The starting design was a nanobody modelled against shikimate kinase from Pseudomonadota, with its CDR3 lying between a loop and a helix of the target.

Starting nanobody: QVQLVESGGSLVQPGGSLRLSCAASGRTFRIRNMGWFRQAPGKEREFVAAISVIIGVANYADSAKGRFTLSRDNTKNTVYLQMNSLKPDDTAVYYCAASVSVLFDPDEGDDSYWGQGTQVTVSS

Target: MLIYFIGPGGAGKTTTAKILSAQFGFDYYDLDEYFMQREGDIAQYIIQNGYKKYAVRNIQLFMQLQRKYDLNKIMIIVCSSGFMTYPDDTDQDYIKIKDEIENHIFTFLMLPSLVLEKCVQEIVVRQMSRAYLNPVLTKEELKIRQRFKLYSSLRCQVILTNQIPDQVAANVKKILDRLNKG

Predicted starting complex, target first:
Amino acid sequence: MLIYFIGPGGAGKTTTAKILSAQFGFDYYDLDEYFMQREGDIAQYIIQNGYKKYAVRNIQLFMQLQRKYDLNKIMIIVCSSGFMTYPDDTDQDYIKIKDEIENHIFTFLMLPSLVLEKCVQEIVVRQMSRAYLNPVLTKEELKIRQRFKLYSSLRCQVILTNQIPDQVAANVKKILDRLNKG
Amino acid sequence: QVQLVESGGSLVQPGGSLRLSCAASGRTFRIRNMGWFRQAPGKEREFVAAISVIIGVANYADSAKGRFTLSRDNTKNTVYLQMNSLKPDDTAVYYCAASVSVLFDPDEGDDSYWGQGTQVTVSS
Repeated sequence: MLIYFIGPGGAGKTTTAKILSAQFGFDYYDLDEYFMQREGDIAQYIIQNGYKKYAVRNIQLFMQLQRKYDLNKIMIIVCSSGFMTYPDDTDQDYIKIKDEIENHIFTFLMLPSLVLEKCVQEIVVRQMSRAYLNPVLTKEELKIRQRFKLYSSLRCQVILTNQIPDQVAANVKKILDRLNKG
Repeated sequence: QVQLVESGGSLVQPGGSLRLSCAASGRTFRIRNMGWFRQAPGKEREFVAAISVIIGVANYADSAKGRFTLSRDNTKNTVYLQMNSLKPDDTAVYYCAASVSVLFDPDEGDDSYWGQGTQVTVSS
């Protein structure tokens, strides 16, 4: 059983994967950790190489993680926050991978709320605390809204993360059990 | 097009109970989430509860947790909001909402549909 966690950063995707691993013996891989082990710090990589080269490399590393999947295992891949939001022409394999993830029955979009404005506010507030000396928020807010609109269009299962981590993990397990029996 | 018809709004005493219902019609196969928002006089419309149509997981605002229960009748495209231990602060117009995408947009974006509202009044 191969499982994907997608959605915004800081939502508890990795925390949920760790709890499921500890409780049920699932394997998990965090794509950002996998990238940093091989290529170093992501922010520095993007500064040096640009976002497109980062995205291409991240897609390649995602495919390497997929090849680790064994049919006798339960494995979670925690995707990077932007992984479902790259331009369609980023890489020759990207459209196929994105489509596979979106239509996979064990893909979970992890979101802090079902209300768009609350999702945007959570990210904008986080960035405001860092950008106090640079108050140009309109452009960044628009980018955040566009990303959440892309998430909102995906046809995969949704898990809300506005609960304690153990309850979030329990909700994932309940849905896995329901889908695996159907 | 999706149409939403609410019912069940009433005058009730504090501590009382009330059940709201919302039936969806039209292109209901497009609906991803259904739920309830409310608006008290002079306040902005606020989230109360929503349920995923596919997986049946309900989510609640803090003001509703422990007192309100959202459920769905899978065969009728209908959601119910059971409201218990009602307080005067729960007095509002309650709006049914449906989203054809994951997220609700309170500014009436292209992907959200709204009912006409039903009045709930909690007063002695």

All structures and outcomes here were computed, and none was tested experimentally. Numbering runs sequentially along each chain, not by an antibody scheme.

In CDR3, Leu103 nestled among target Leu114, Leu116, Phe148 and Ser152. On either side, main-chain hydrogen bonds joined Val102 to target Ser152 and Phe104 to target Leu114 and Leu116. CDR2 lay along the target strand bearing Gln157 and Leu160, CDR1 reached the target's loops, and framework Phe37 and Phe47 touched target Val115.

The first variant put tyrosine in place of binder Arg32 and leucine in place of Ile55, and predicted affinity was far lower. Arg32 had hydrogen-bonded to the backbone of target Leu154 and Cys156, while Ile55 had rested on target Gln157 and bonded through its backbone to target Arg178. The variant could not be placed reliably. Losing arginine's hydrogen-bond donors was a plausible cause, but the replacements were not separated.

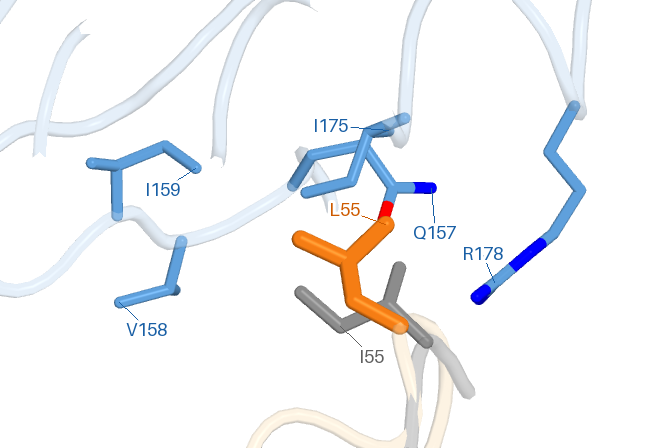
Leucine (orange) in place of Ile55 (gray), overlaid on the earlier pose, with target Gln157, Val158, Ile175 and Arg178 (blue). In every panel, a dashed line is a polar contact in that particular model; the text goes by what most predictions agree on, which may be fewer bonds.

With leucine in place of Phe104, the nanobody was predicted to bind more weakly. Besides its backbone bonds, this CDR3 residue had leaned on target Leu114. The new contacts were uncertain, though a smaller, nonaromatic side chain may have supported the loop less well.

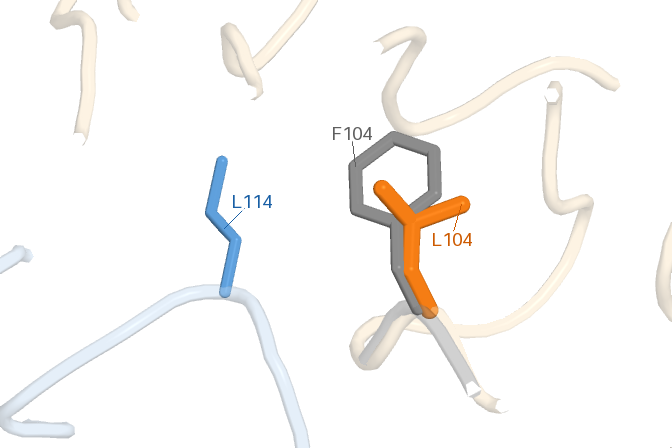
Leucine in place of Phe104, beside target Leu114.

Valine in place of Asn33 in CDR1, together with leucine in place of Asn59 in CDR2, underperformed in silico. The asparagines had touched target Leu114 and Leu160, respectively. Hydrophobic replacements might seem suited to those neighbours, yet no dependable binding arrangement emerged, and neither could be blamed alone.

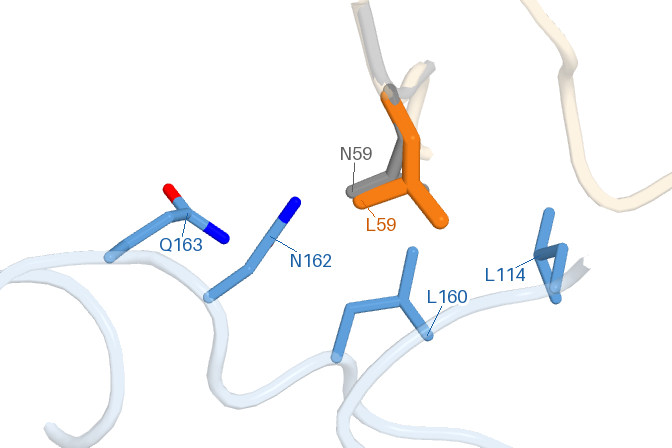
Leucine in place of Asn59, overlaid on the earlier pose, with target Leu114, Leu160, Asn162 and Gln163.

Next came glutamine in place of binder Ile54 and histidine in place of Leu103, and the modelled interface deteriorated. Ile54 had only grazed target Gln157, whereas Leu103 had occupied the hydrophobic patch around target Phe148. A polar ring probably suited that patch poorly, although the paired replacements and an unsettled pose left this an inference.

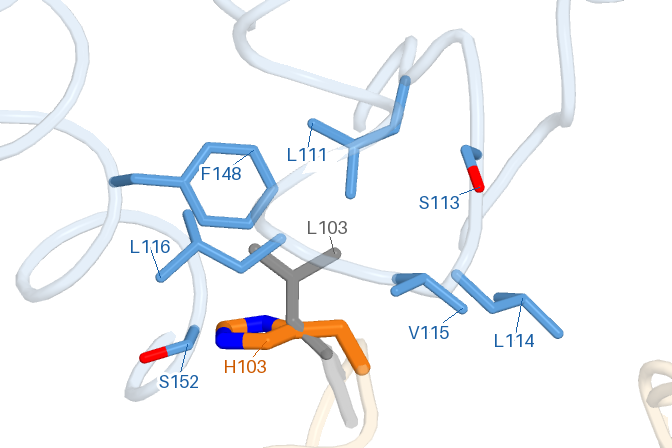
Histidine in place of Leu103, among target Leu114, Leu116, Phe148 and Ser152.

Leucine in place of binder Ala50, combined with isoleucine in place of Leu103, was expected to hurt binding. Ala50 in CDR2 had made only glancing contact with target Leu114, and the variant's own contacts were unresolved. Isoleucine branches closer to the backbone than leucine and may have fitted the patch badly, or the added bulk at position 50 may have crowded the interface.

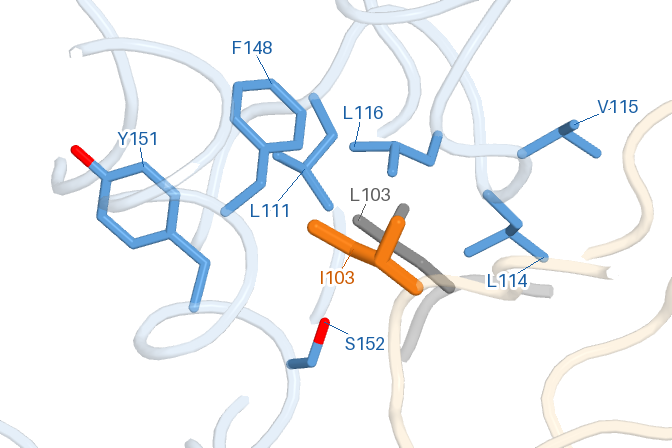
Isoleucine in place of Leu103, among target Leu114, Leu116, Phe148 and Tyr151.

Proline in place of binder Val102 lowered predicted affinity. Valine had touched target Val158 and hydrogen-bonded through its backbone to target Ser152. Proline lacks an amide hydrogen and restricts the main chain, which could have disrupted that pairing, but no trustworthy pose was available to show it.

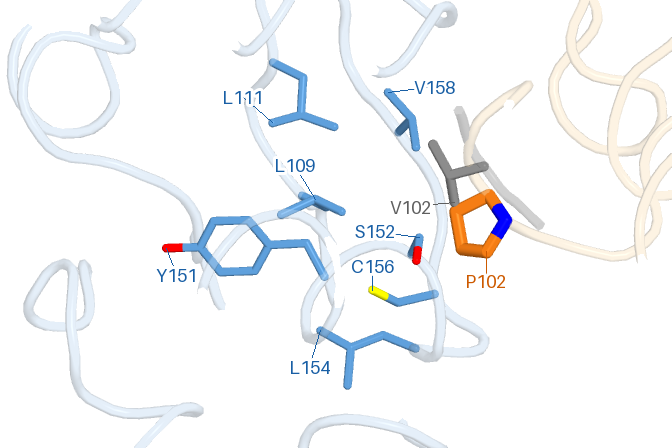
Proline in place of Val102, near target Tyr151, Ser152 and Val158.

A variant with only isoleucine in place of binder Asn33 underperformed in silico. The asparagine had sat against target Leu114, and the isoleucine could not be located with confidence. Taken with the earlier valine variant, this suggested that the position disfavoured branched hydrophobic side chains.

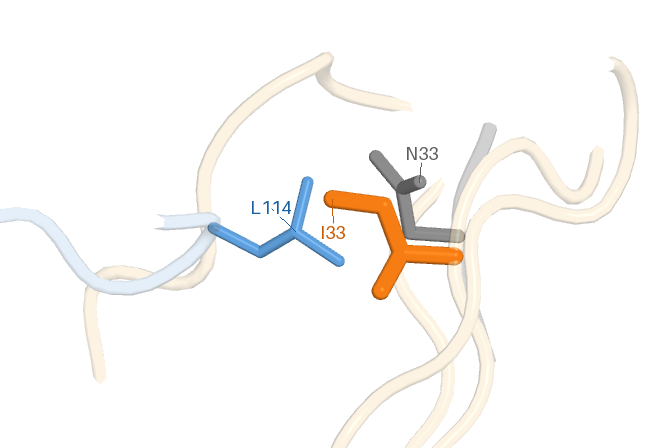
Isoleucine in place of Asn33, beside target Leu114.

Alanine in place of Asp105 in CDR3 left predicted affinity about the same. Alanine kept the contact with target Leu116, so the carboxylate appeared dispensable in this setting, although binder Ser101 lost its hydrogen bond to target Ser152. The replacement was not kept, and the starting design remained the current lead.

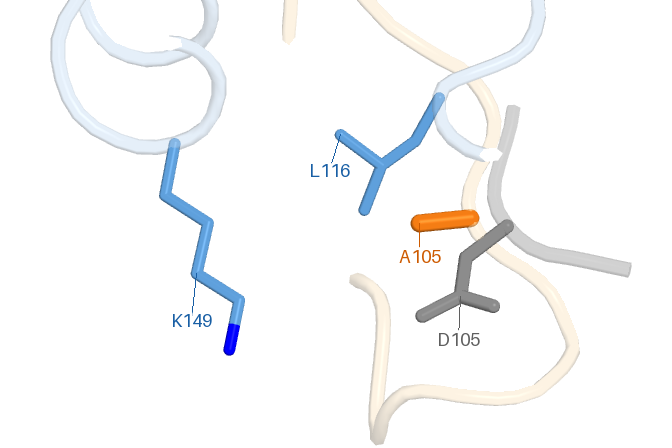
Alanine in place of Asp105, with target Leu116 and Lys149.

With phenylalanine in place of Pro106 in CDR3, the modelled interface deteriorated. Proline had made no consistent contact with the target, and the variant had no reliable placement, so contacts did not explain the result. The proline may have helped hold the loop's shape.

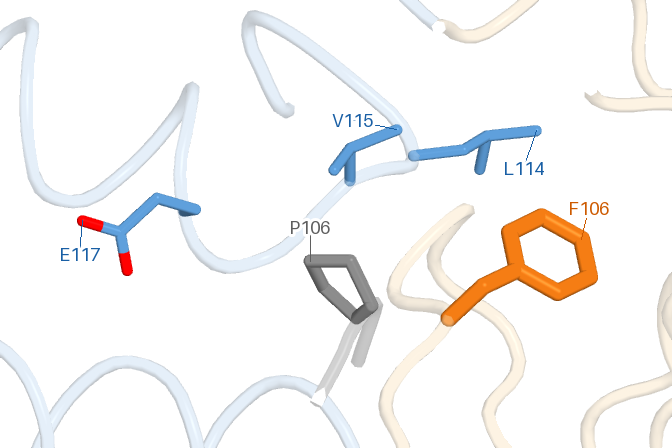
Phenylalanine in place of Pro106, overlaid on the earlier pose, with target Leu114, Val115 and Glu117.

The variant carrying arginine in place of binder Val102 was predicted to bind more weakly. Valine had fitted against target Ser152 and Val158, while the arginine's position remained uncertain. A long, charged side chain was probably hard to accommodate where a compact hydrophobic one had sat.

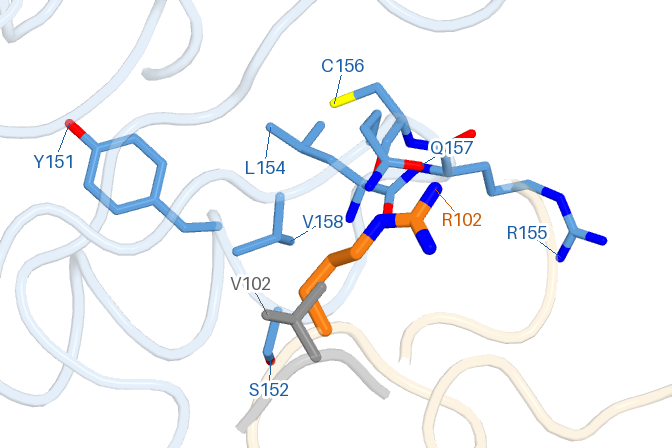
Arginine in place of Val102, near target Ser152, Arg155 and Val158.

Glutamate in place of binder Ile55 and methionine in place of Leu103 were together expected to hurt. The original contacts, with target Gln157 and the hydrophobic patch respectively, could no longer be established. Flexible methionine may have filled the patch less snugly, but the glutamate could also have been responsible. The current lead was still the starting design.

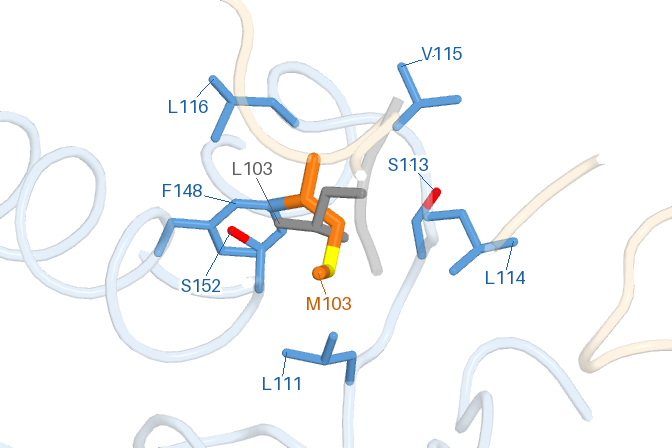
Methionine in place of Leu103, among target Leu111, Leu114, Leu116 and Phe148.

Leucine in place of Ser52 in CDR2 gave far higher predicted affinity. Serine had lacked any steady target contact, whereas leucine reached target Leu114 and Val158, apparently filling a hydrophobic gap between loop and strand. Nearby, binder Ala50 settled against target Leu114, binder Val57 met target Leu160, and binder Asn59 hydrogen-bonded to target Ser113. The nanobody gave up the packing of Phe37 and Phe104 and the hydrogen bond from Ser101. This variant became the current lead.

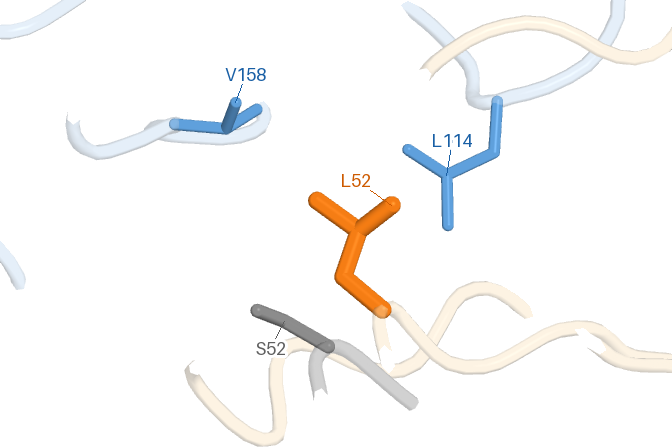
Leucine in place of Ser52, with target Leu114 and Val158.

On that background, asparagine in place of binder Ile55 and proline in place of Glu108 outperformed the current lead in silico. Ile55 had simply rested against target Gln157 and Val158. Asparagine hydrogen-bonded to target Gln157 and the backbone of Val158, touched target Ile175, and bonded through its own backbone to target Arg178. Binder Ile54 also gained contact with target Gln157. In CDR3, proline gave up Glu108's salt bridge to target Lys149 and made no lasting contact itself. An amide seemed well matched to the strand's polar groups, but neither replacement was tested alone. Both were carried forward with Leu52.

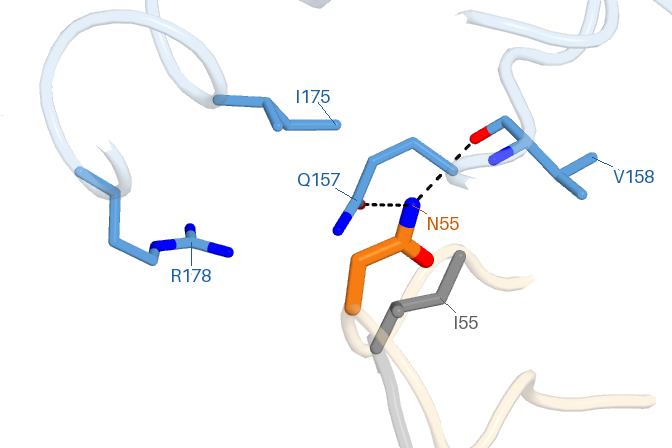
Asparagine in place of Ile55, with target Gln157, Val158, Ile175 and Arg178.

Leucine in place of binder Phe104, now tried in the current lead, was predicted to bind far more weakly. Its backbone bonds to target Leu114 and Leu116 survived, and binder Asn33 gained a bond to the backbone of target Leu114. However, binder Val102 lost a hydrogen bond to target Ser152, and binder Asn55 lost touch with target Ile175 and Arg178. These distant losses suggested that the aromatic ring helped position the binding loops.

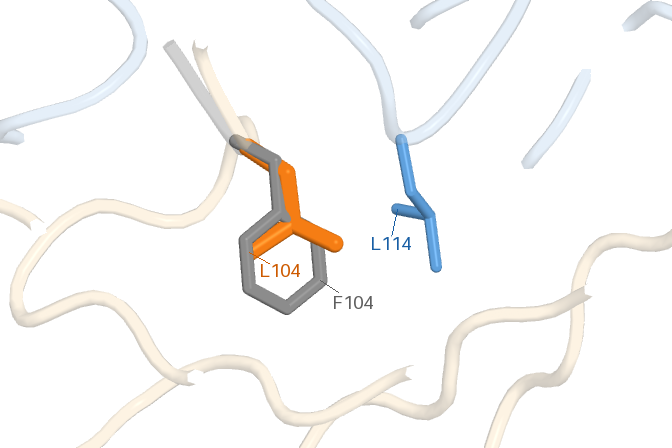
Leucine in place of Phe104, shown with target Leu114.

With leucine in place of Ser101 in CDR3, the modelled interface deteriorated sharply. Either side chain lay against target Ser152, so local contacts offered little explanation. Binder Asn55 again lost its contacts with target Ile175 and Arg178, hinting that the extra bulk shifted how the nanobody sat.

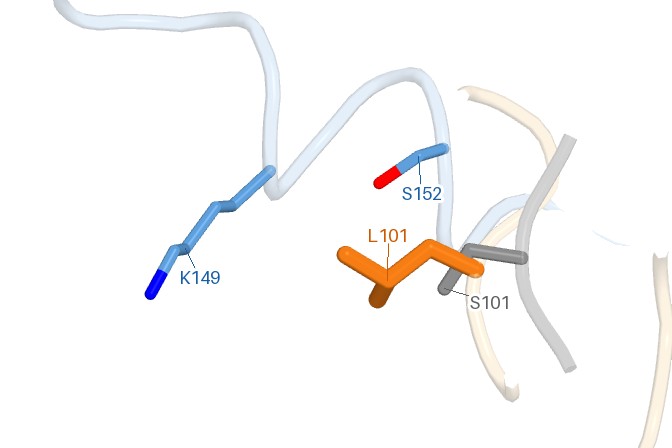
Leucine in place of Ser101, with target Lys149 and Ser152.

The best design overall carried Leu52, Asn55 and Pro108. Its interface was modelled with confidence, and it was predicted to bind far more tightly than the starting nanobody.

Final nanobody: QVQLVESGGSLVQPGGSLRLSCAASGRTFRIRNMGWFRQAPGKEREFVAAILVINGVANYADSAKGRFTLSRDNTKNTVYLQMNSLKPDDTAVYYCAASVSVLFDPDPGDDSYWGQGTQVTVSS

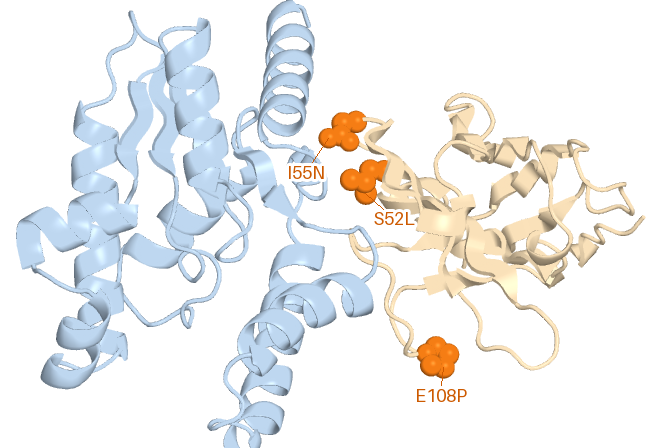
The final complex, with the target pale blue, the binder pale orange and the side chains that differ from the start as orange spheres.

The predictions favoured a binder that covered the target's hydrophobic surface while hydrogen-bonding to the backbone around it. In CDR3, that meant compact Val102 against target Ser152 and Val158, Leu103 in the patch formed by target Leu111, Leu114, Leu116, Cys119 and Phe148, and aromatic Phe104 paired by its backbone with the target loop. In CDR2, leucine at 52, bridging target Leu114 and Val158, gave the clearest gain. Asparagine at 55 suited the target strand, at least alongside proline at 108, and binder Arg32 and Asn59 supplied further hydrogen bonds.

The predictions argued against leucine at binder positions 101 or 104, proline or arginine at 102, isoleucine at 33 and phenylalanine at 106. Replacing binder Arg32, Asn59 or Leu103 was also disfavoured, though only ever tested together with another replacement.